The target was the sulfur carrier subunit of molybdopterin synthase from Marinococcus, a small protein that delivers sulfur during molybdenum cofactor biosynthesis.

Target sequence: MINVLCFAHMKDIFGGERLAINSGGIATVKDVLEHLKSAYDADVSGIMTAVNEEFAEESTPVSQGDTVALIPPVSGG

Starting binder, a 115-residue nanobody (VHH): QLQLVESGGGLVQAGGSMRLSCAASRNIDDYLVGWHRQAPGKQRELVAKIFDGFKYLADSVKGRFTISRDNTKNTVYLQMNSLKVEDTAVYYCAAEDIDTGPTYWGQGTQVTVSS

The predicted pose of the binder on its target:
């Protein structure tokens, strides 16, 4: 199982602060986001992610027992 | 309005250490806070950022710099170790509300690393 931790309005989209997804077929953050997009019919474009304690990219590896944080995109300058 | 005040900059010998502080005028728990730097003749670049306990460090500073925050003081720190001449820049603190709020910038603090 991979743990997903939601911040701010991500909690509204995914129905809570925390959820777990099956790790089968998931190797990267991109795989996690595609699963969430499909399972929740959600727009995941532009969100920031972290794996465990570090901000991550879509190519970042994800393993069973990892926590993937979903953080809303910032408007940046 | 959120105000950010950087401090701790100055002159340091190569190989030395320095800690920058970014003090916020109010609570920043829900803010993505970052340190950016701009060297002479170069574009401003992201050095480090922190949200909650999640951290990012640019490859050029990984292993030498660390970022941390003290929520009781509404302050974010950049600890810079093993400083190099190429770290010379004006360092800016920036804070962004993760719910698509505006970005706030400090006025910057100069860091000069001499050989």
């Amino acid at each position: 199982m991979i743990n997903v931790l939601c911040f701010a309005h991500m909690k509204d989209i995914f129905g809570g602060e925390r959820l777990a997804i099956n790790s089968g077929g998931i190797a990267t953050v991109k795989d996690v986001l595609e699963h969430l997009k499909s399972a929740y019919d959600a727009d995941v474009s532009g969100i920031m992610t972290a794996v465990n304690e570090e901000f991550a990219e879509e190519s970042t590896p994800v393993s069973q027992g990892d926590t993937v944080a979903l953080i809303p995109p910032v408007s940046g300058g | 309005q959120l105000q950010l005040v950087e401090s701790g900059g100055g002159l340091v010998q190569a190989g030395g250490s320095m800690r920058l502080s970014c003090a916020a005028s109010r609570n920043i728990d829900d803010y993505l806070v970052g340190w950016h730097r701009q060297a002479p003749g170069k574009q401003r670049e992201l050095v480090a950022k922190i949200f909650d306990g999640f951290k990012y460090l640019a490859d050029s500073v990984k292993g030498r710099f660390t970022i941390s925050r003290d929520n009781t003081k509404n302050t974010v720190y950049l600890q810079m170790n093993s400083l190099k001449v190429e770290d010379t820049a004006v360092y800016y603190c920036a804070a962004e509300d993760i719910d698509t709020g505006p970005t706030y910038w400090g006025q910057g603090t100069q860091v000069t690393v001499s050989s």

The site on the target combined a largely hydrophobic strand surface, including Phe7, Met48, Ala50, Ala69 and Ile71, with loops bearing Ala8, Asn52 to Phe55, and the C-terminal tail from Pro72 to Gly77. Residues were numbered sequentially along each chain, not by an antibody scheme.

In the starting binder, CDR2 covered the region around target Phe7 and Phe55, and its Lys55 formed backbone-to-backbone hydrogen bonds with target Glu53 and Phe55. Leu32 of CDR1 lay against target Met48, Phe55 and Val74, while CDR3 reached target Ala8, His9 and the tail. All structures and binding outcomes described here came from computation, not measurement. Each mutant was built on and ranked against the working design, the best sequence up to that point.

The D52L mutant, altered in CDR2, showed a loss of predicted affinity. Binder Asp52 had rested against target Phe7. Leucine often suits an aromatic neighbour, but this mutant could not be placed reliably on the target, so no new contacts were available to explain the loss.

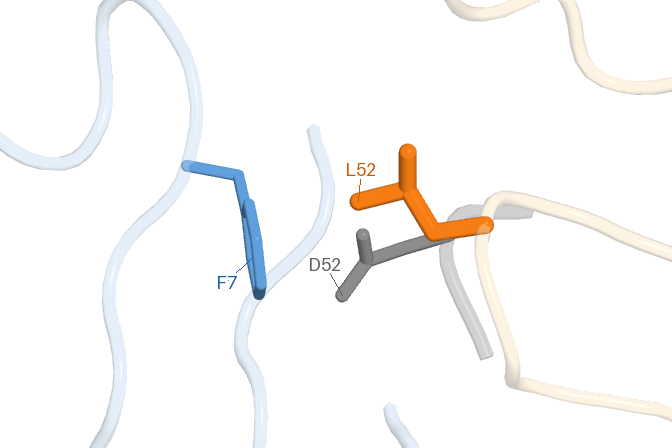
D52L beside target Phe7, with the old side chain in gray, the new one in orange and the target in blue. Here and below, any dashes link polar atoms that lie close in one sampled model; the description keeps to bonds found in a majority of the models.

Our model estimated that D52L, F54M and L57Y together, all in CDR2, greatly diminished binding. Binder Phe54 had contacted target Phe7, Ala50, Asn52, Glu53, Phe55 and Ala69, whereas Leu57 had no stable partner. The mutant gave no dependable structure. Since it fared worse than D52L alone, removal of the Phe54 ring plausibly added to the damage, although L57Y could also have contributed.

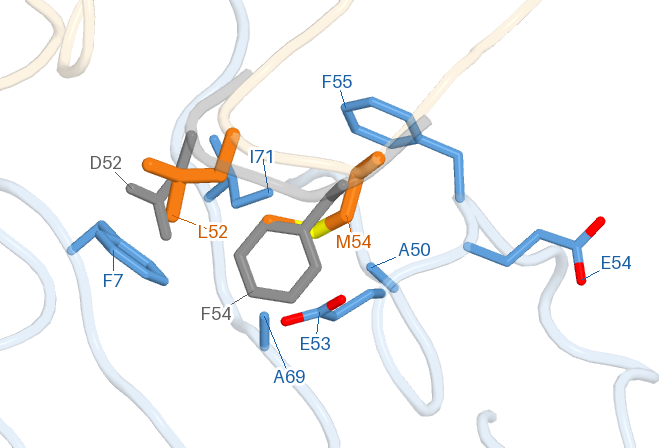
F54M and D52L with target Phe7, Ala50, Phe55, Ala69 and neighbouring residues.

Combining L32F in CDR1, F51M in CDR2 and T100L in CDR3 sharply weakened predicted binding to the target. Binder Leu32 and Phe51 had both touched target Phe55, and Phe51 had also met Phe7 and Ile71; binder Thr100 had made no lasting contact. Reshaping two hydrophobic contacts at once may have spoiled the fit, but the modelled complex was too uncertain to show this.

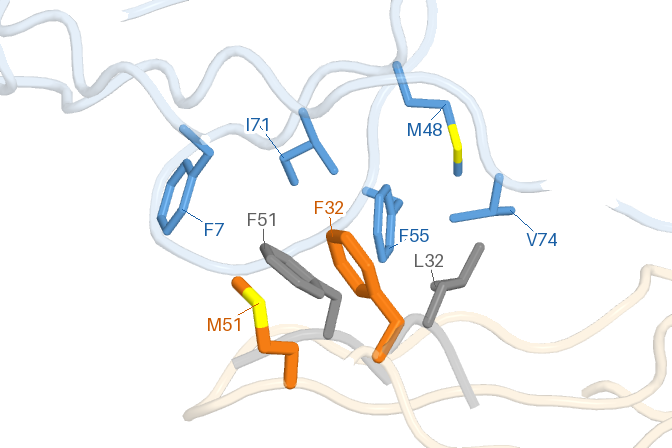
L32F and F51M among target Phe7, Met48, Phe55, Ile71 and Val74.

The CDR2 mutant G53R gave a gain in predicted affinity. Binder Gly53 had only grazed target Glu53, whereas arginine packed against it. A long, positively charged side chain beside an acidic loop residue probably supplied both contact surface and favourable electrostatics. This mutant became the working design.

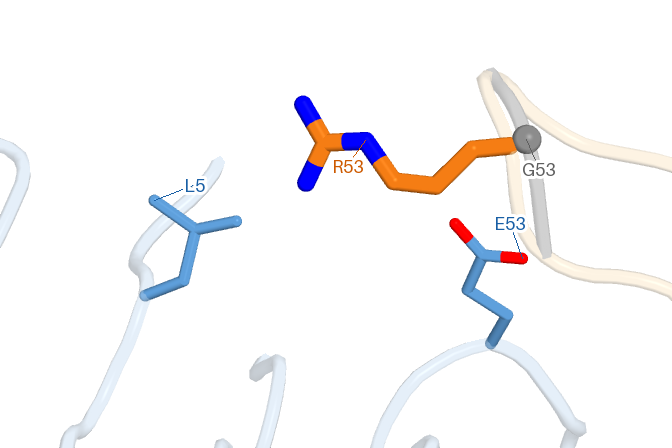
G53R near target Leu5 and Glu53.

By our model's estimate, K49A and Y56F in CDR2, together with E96D in CDR3, severely reduced binding. Binder Ala49 lost the contact that lysine had made with target Phe55, while Phe56 preserved that of tyrosine. Binder Asp96 still touched target Val74 but lacked the glutamate's hydrogen bond to the Gly76 backbone. Elsewhere, binder Leu32 left target Phe55 and binder Asp52 left target Phe7. Thinner packing around these rings was a likely cause, though no single substitution could be blamed.

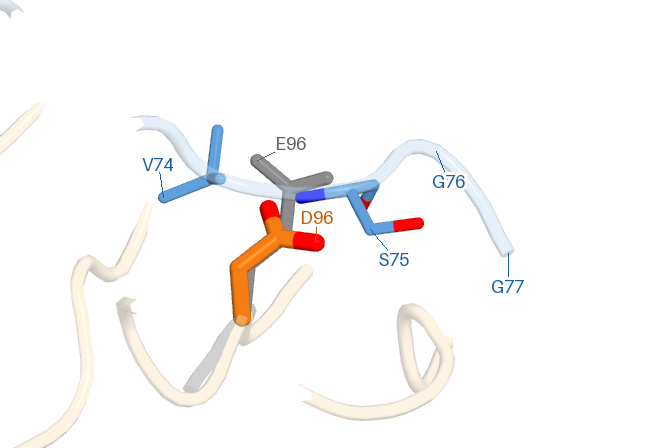
E96D alongside target Val74, Ser75, Gly76 and Gly77.

The CDR3 substitution E96T strengthened predicted binding to the target. Threonine kept the contact with target Val74 without the hydrogen bond to Gly76. Binder Ile98 gained contact with target Ala8, and binder Gly101 lost its backbone hydrogen bond to target Ser75. A compact, neutral side chain may have let the loop settle more comfortably, and the glutamate's hydrogen bond appeared dispensable. E96T was carried forward with G53R.

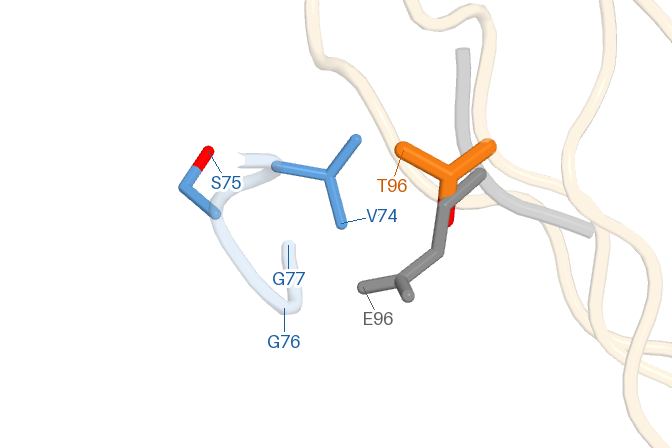
E96T alongside the target tail from Val74 to Gly77.

The mutant carrying I50V and F51M in CDR2 and G101T in CDR3 lost predicted affinity. Binder Met51 reached the same target residues as phenylalanine had, Phe7, Phe55 and Ile71. Val50 gave up a marginal contact with target Phe55, Thr101 brushed target Val74 instead of Ser75, and binder Ile98 parted from target Ile71. A flexible methionine may have matched the aromatic surface less well than a ring, but its effect was not isolated.

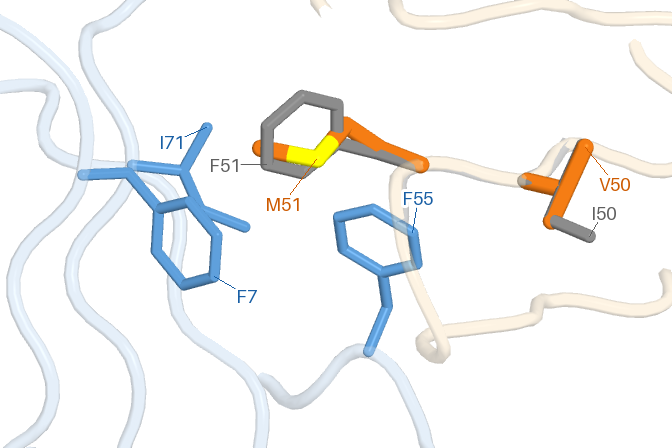
F51M and I50V with target Phe7, Phe55 and Ile71.

Our model indicated that L32Y in CDR1 greatly diminished binding. In the working design, leucine lay against target Met48 and Phe55. Tyrosine kept Met48, reached Ile71 and Val74, and hydrogen-bonded to the Pro72 backbone, but it lost Phe55, and binder Asp52 lost target Phe7. The larger side chain seemed to shift the binder off these aromatic residues, at a cost the new contacts did not repay.

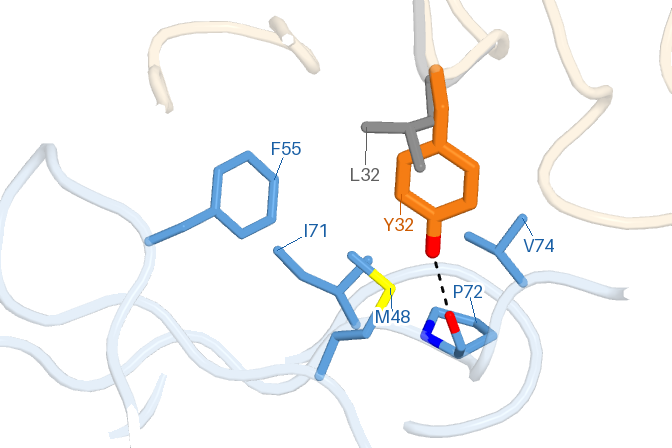
L32Y among target Met48, Phe55, Ile71, Pro72 and Val74.

In CDR3 of the binder, D99M left predicted binding essentially as it was. Aspartate and methionine both rested on target Ala8, suggesting that this contact did not depend on a negative charge. The substitution was not retained.

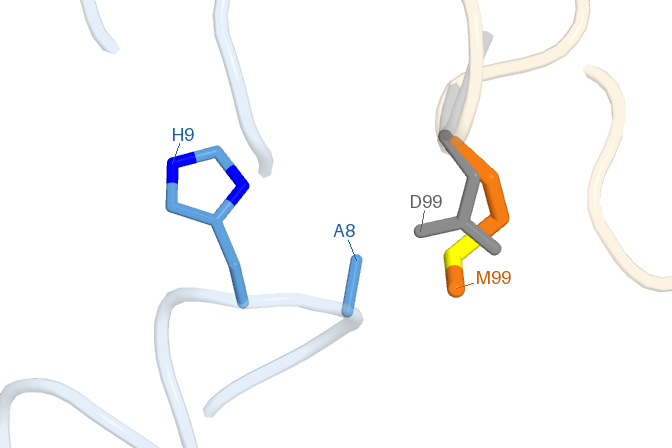
D99M next to target Ala8 and His9.

For the CDR2 mutant I50E, predicted affinity fell. Both side chains made only glancing contact with target Phe55, and binder Phe54 gained a contact with target Ile71, so the interface did not explain the result. A charge in place of a hydrophobic residue may have disturbed the nanobody's own packing.

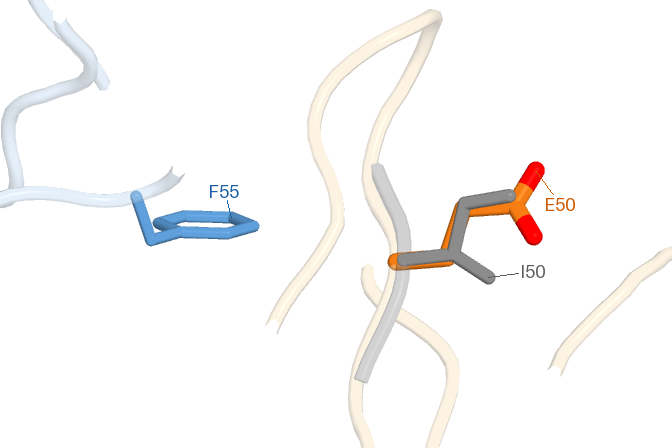
I50E near target Phe55.

Our model estimated that D99H, P102A and T103D, all in CDR3, jointly boosted binding. Binder His99 stayed on target Ala8, and Ala102, like the proline, had no persistent contact. Thr103 had hydrogen-bonded to the backbone of target Ser75 and Gly77, whereas Asp103 merely skimmed Gly76. Meanwhile, binder Leu32 gained target Gly76, and framework His36 packed against target Gly77 and hydrogen-bonded to its backbone, although binder Ile98 lost target Ile71. The benefit may have come from this repositioning of the tail, but it could not be assigned to one substitution. All three entered the working design.

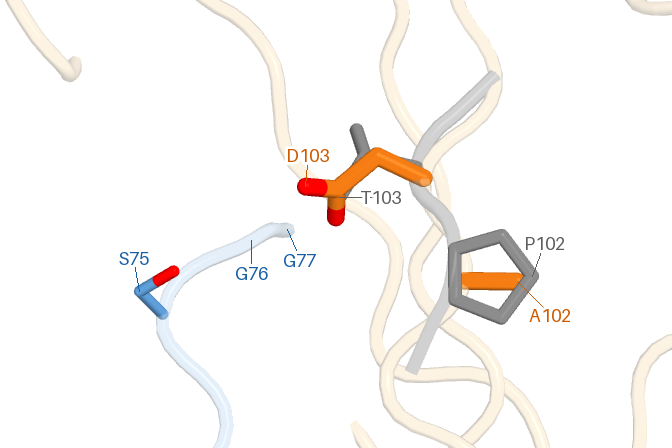
T103D and P102A with target Ser75, Gly76 and Gly77.

The CDR2 substitution K49Y weakened predicted binding to the target. Tyrosine kept the lysine's contact with target Phe55 and added Met48. However, target Gly77 moved from binder Leu32 and His36 to Asp103 and Trp105, losing its hydrogen bond to His36, while binder Leu32 picked up target Val74. The bulky ring may have unsettled the neighbouring packing.

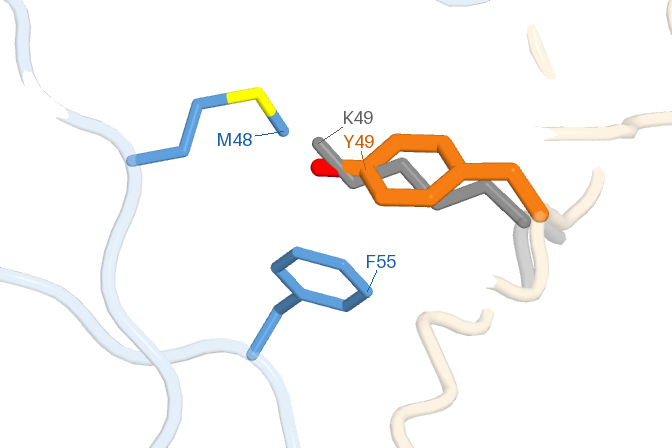
K49Y beside target Met48 and Phe55.

The D52G mutant in CDR2 showed a large loss of predicted affinity. Glycine did not maintain the contact with target Phe7. Binder Leu32 and Thr96 also lost target Gly77 and Gly76, respectively, though binder Asp103 gained a hydrogen bond to target Ser75. Because leucine had also been unfavourable here, aspartate probably offered more than bulk, perhaps helping to shape the CDR2 turn.

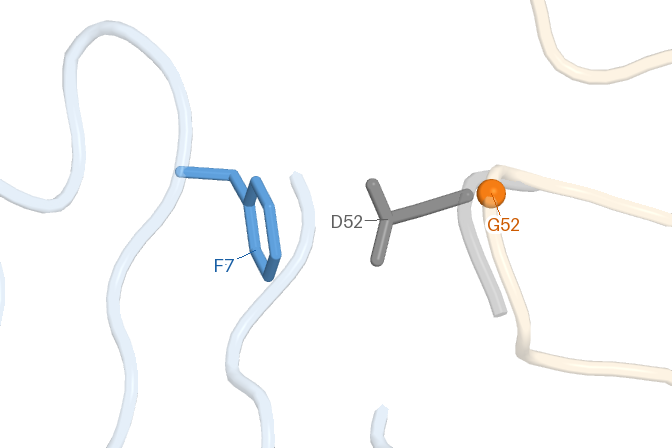
D52G beside target Phe7.

According to our model, I98A in CDR3 strongly diminished binding. Isoleucine had packed against target Ala8, whereas alanine touched Pro72 instead. The target tail also shifted: Gly77 left binder Leu32 and His36 for Trp105, and His36 bonded to the backbone of target Gly76. The branched hydrophobic side chain probably filled space that a methyl group could not.

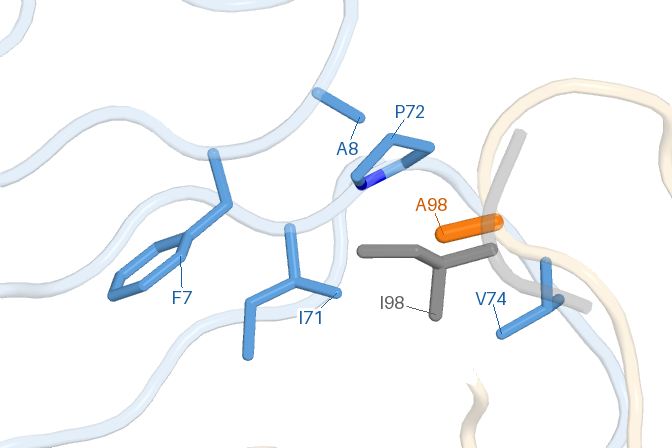
I98A among target Phe7, Ala8, Ile71, Pro72 and Val74.

Within CDR1, V33H left computed binding to the target about the same. Both residues lay at the fringe of target Gly77. Binder Leu32 lost target Gly77 and binder Thr96 lost target Gly76 without evident cost, suggesting that these particular tail contacts mattered little. The working design kept valine.

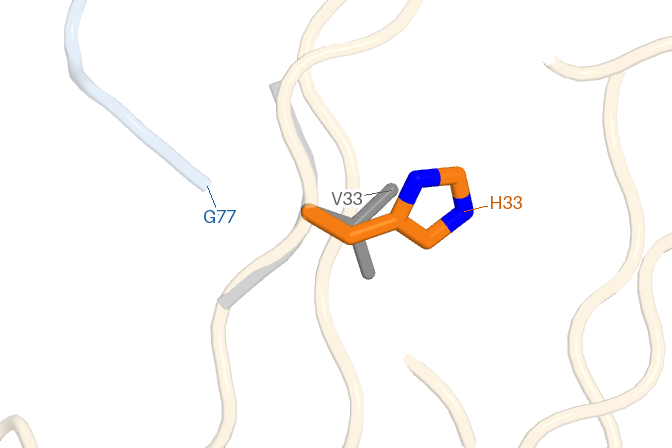
V33H near target Gly77.

The single CDR2 mutant F54M showed a drop in predicted affinity. Methionine retained most of the phenylalanine's partners, exchanging target Asn52 for Ile71. It thus reached much the same surface, but a flexible chain presumably filled it less snugly than a flat, rigid ring.

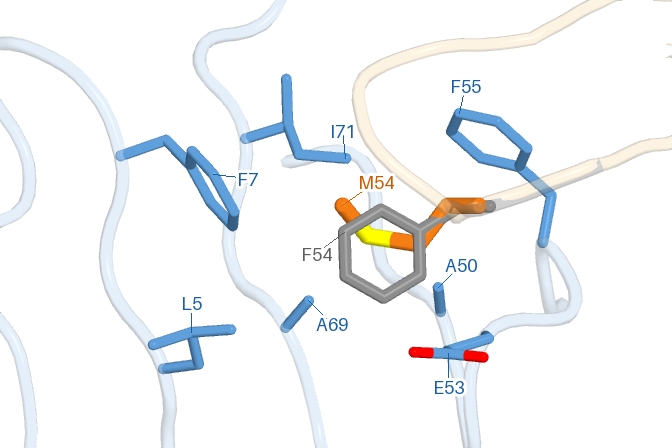
F54M with target Leu5, Phe7, Ala50, Glu53, Phe55, Ala69 and Ile71.

Our model estimated that F54W, at the same position, greatly reduced binding. Tryptophan added contacts with target Leu5 and Glu54 and a hydrogen bond to the Asn52 backbone. Yet binder Asp52 lost target Phe7, and the tail rearranged, with the hydrogen bond from binder His36 moving from target Gly77 to Gly76. The indole was probably too large to fit without displacing its neighbours.

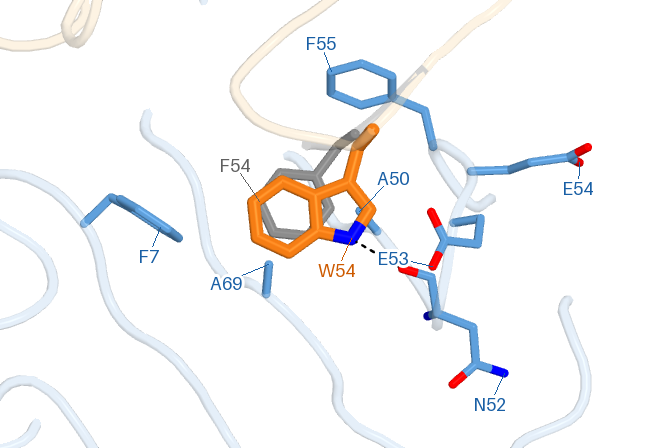
F54W with target Phe7, Ala50, Ala69 and the loop from Asn52 to Phe55.

The CDR2 reversion R53G weakened predicted binding to the target. Packing against target Glu53 dwindled to a faint touch, and the tail shifted much as it had with F54W. The result mirrored G53R and indicated that arginine remained useful after the CDR3 changes, so Arg53 was kept.

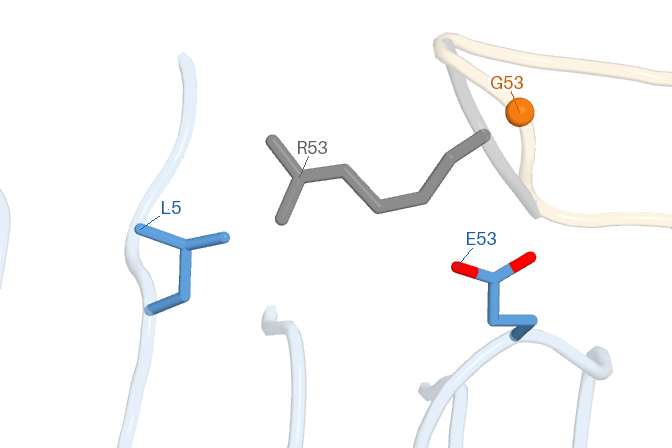
R53G near target Leu5 and Glu53.

The best design overall carried G53R, E96T, D99H, P102A and T103D. It ranked far above the start in predicted binding, and its interface was modelled with confidence.

Final sequence: QLQLVESGGGLVQAGGSMRLSCAASRNIDDYLVGWHRQAPGKQRELVAKIFDRFKYLADSVKGRFTISRDNTKNTVYLQMNSLKVEDTAVYYCAATDIHTGADYWGQGTQVTVSS

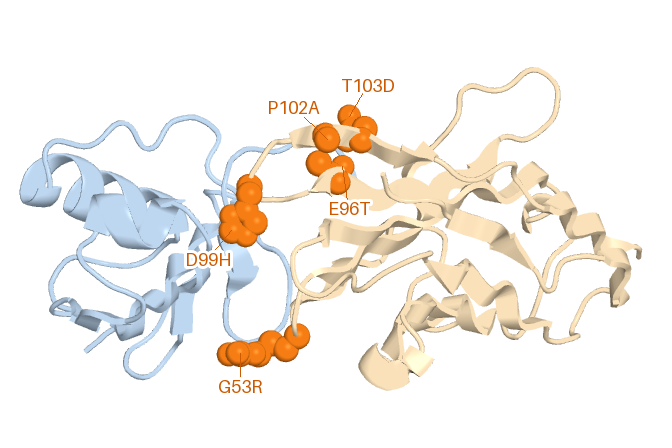
The whole final complex, with the target in pale blue, the binder in pale orange and the side chains that differ from the start as orange spheres.

Taken together, the predictions favoured a binder whose CDR2 fitted closely around target Phe7 and Phe55. Binder position 54 preferred phenylalanine to both flexible methionine and larger tryptophan, position 52 preferred aspartate to leucine or glycine, and position 53 benefited from arginine beside target Glu53. Binder Leu32 and Lys49 each served better than tyrosine. Phe51 and Tyr56, changed only in combinations, completed this face of the binder along with the backbone hydrogen bonds of Lys55.

In CDR3, the predictions favoured a substantial hydrophobic side chain at position 98 and a small, neutral threonine at 96, which in the final complex hydrogen-bonded to the backbone of target Gly76 and Gly77. Binder His99, Ala102 and Asp103 were favoured as a group, with framework His36 holding the end of the target tail, while binder positions 33 and 99 tolerated the changes tried. The changes to avoid were extra bulk at binder positions 32, 49 and 54, truncation at 52, 53 or 98, and a negative charge at 50. Added contacts or hydrogen bonds did not rescue predicted binding in any mutant that lost the contact between binder position 52 and target Phe7.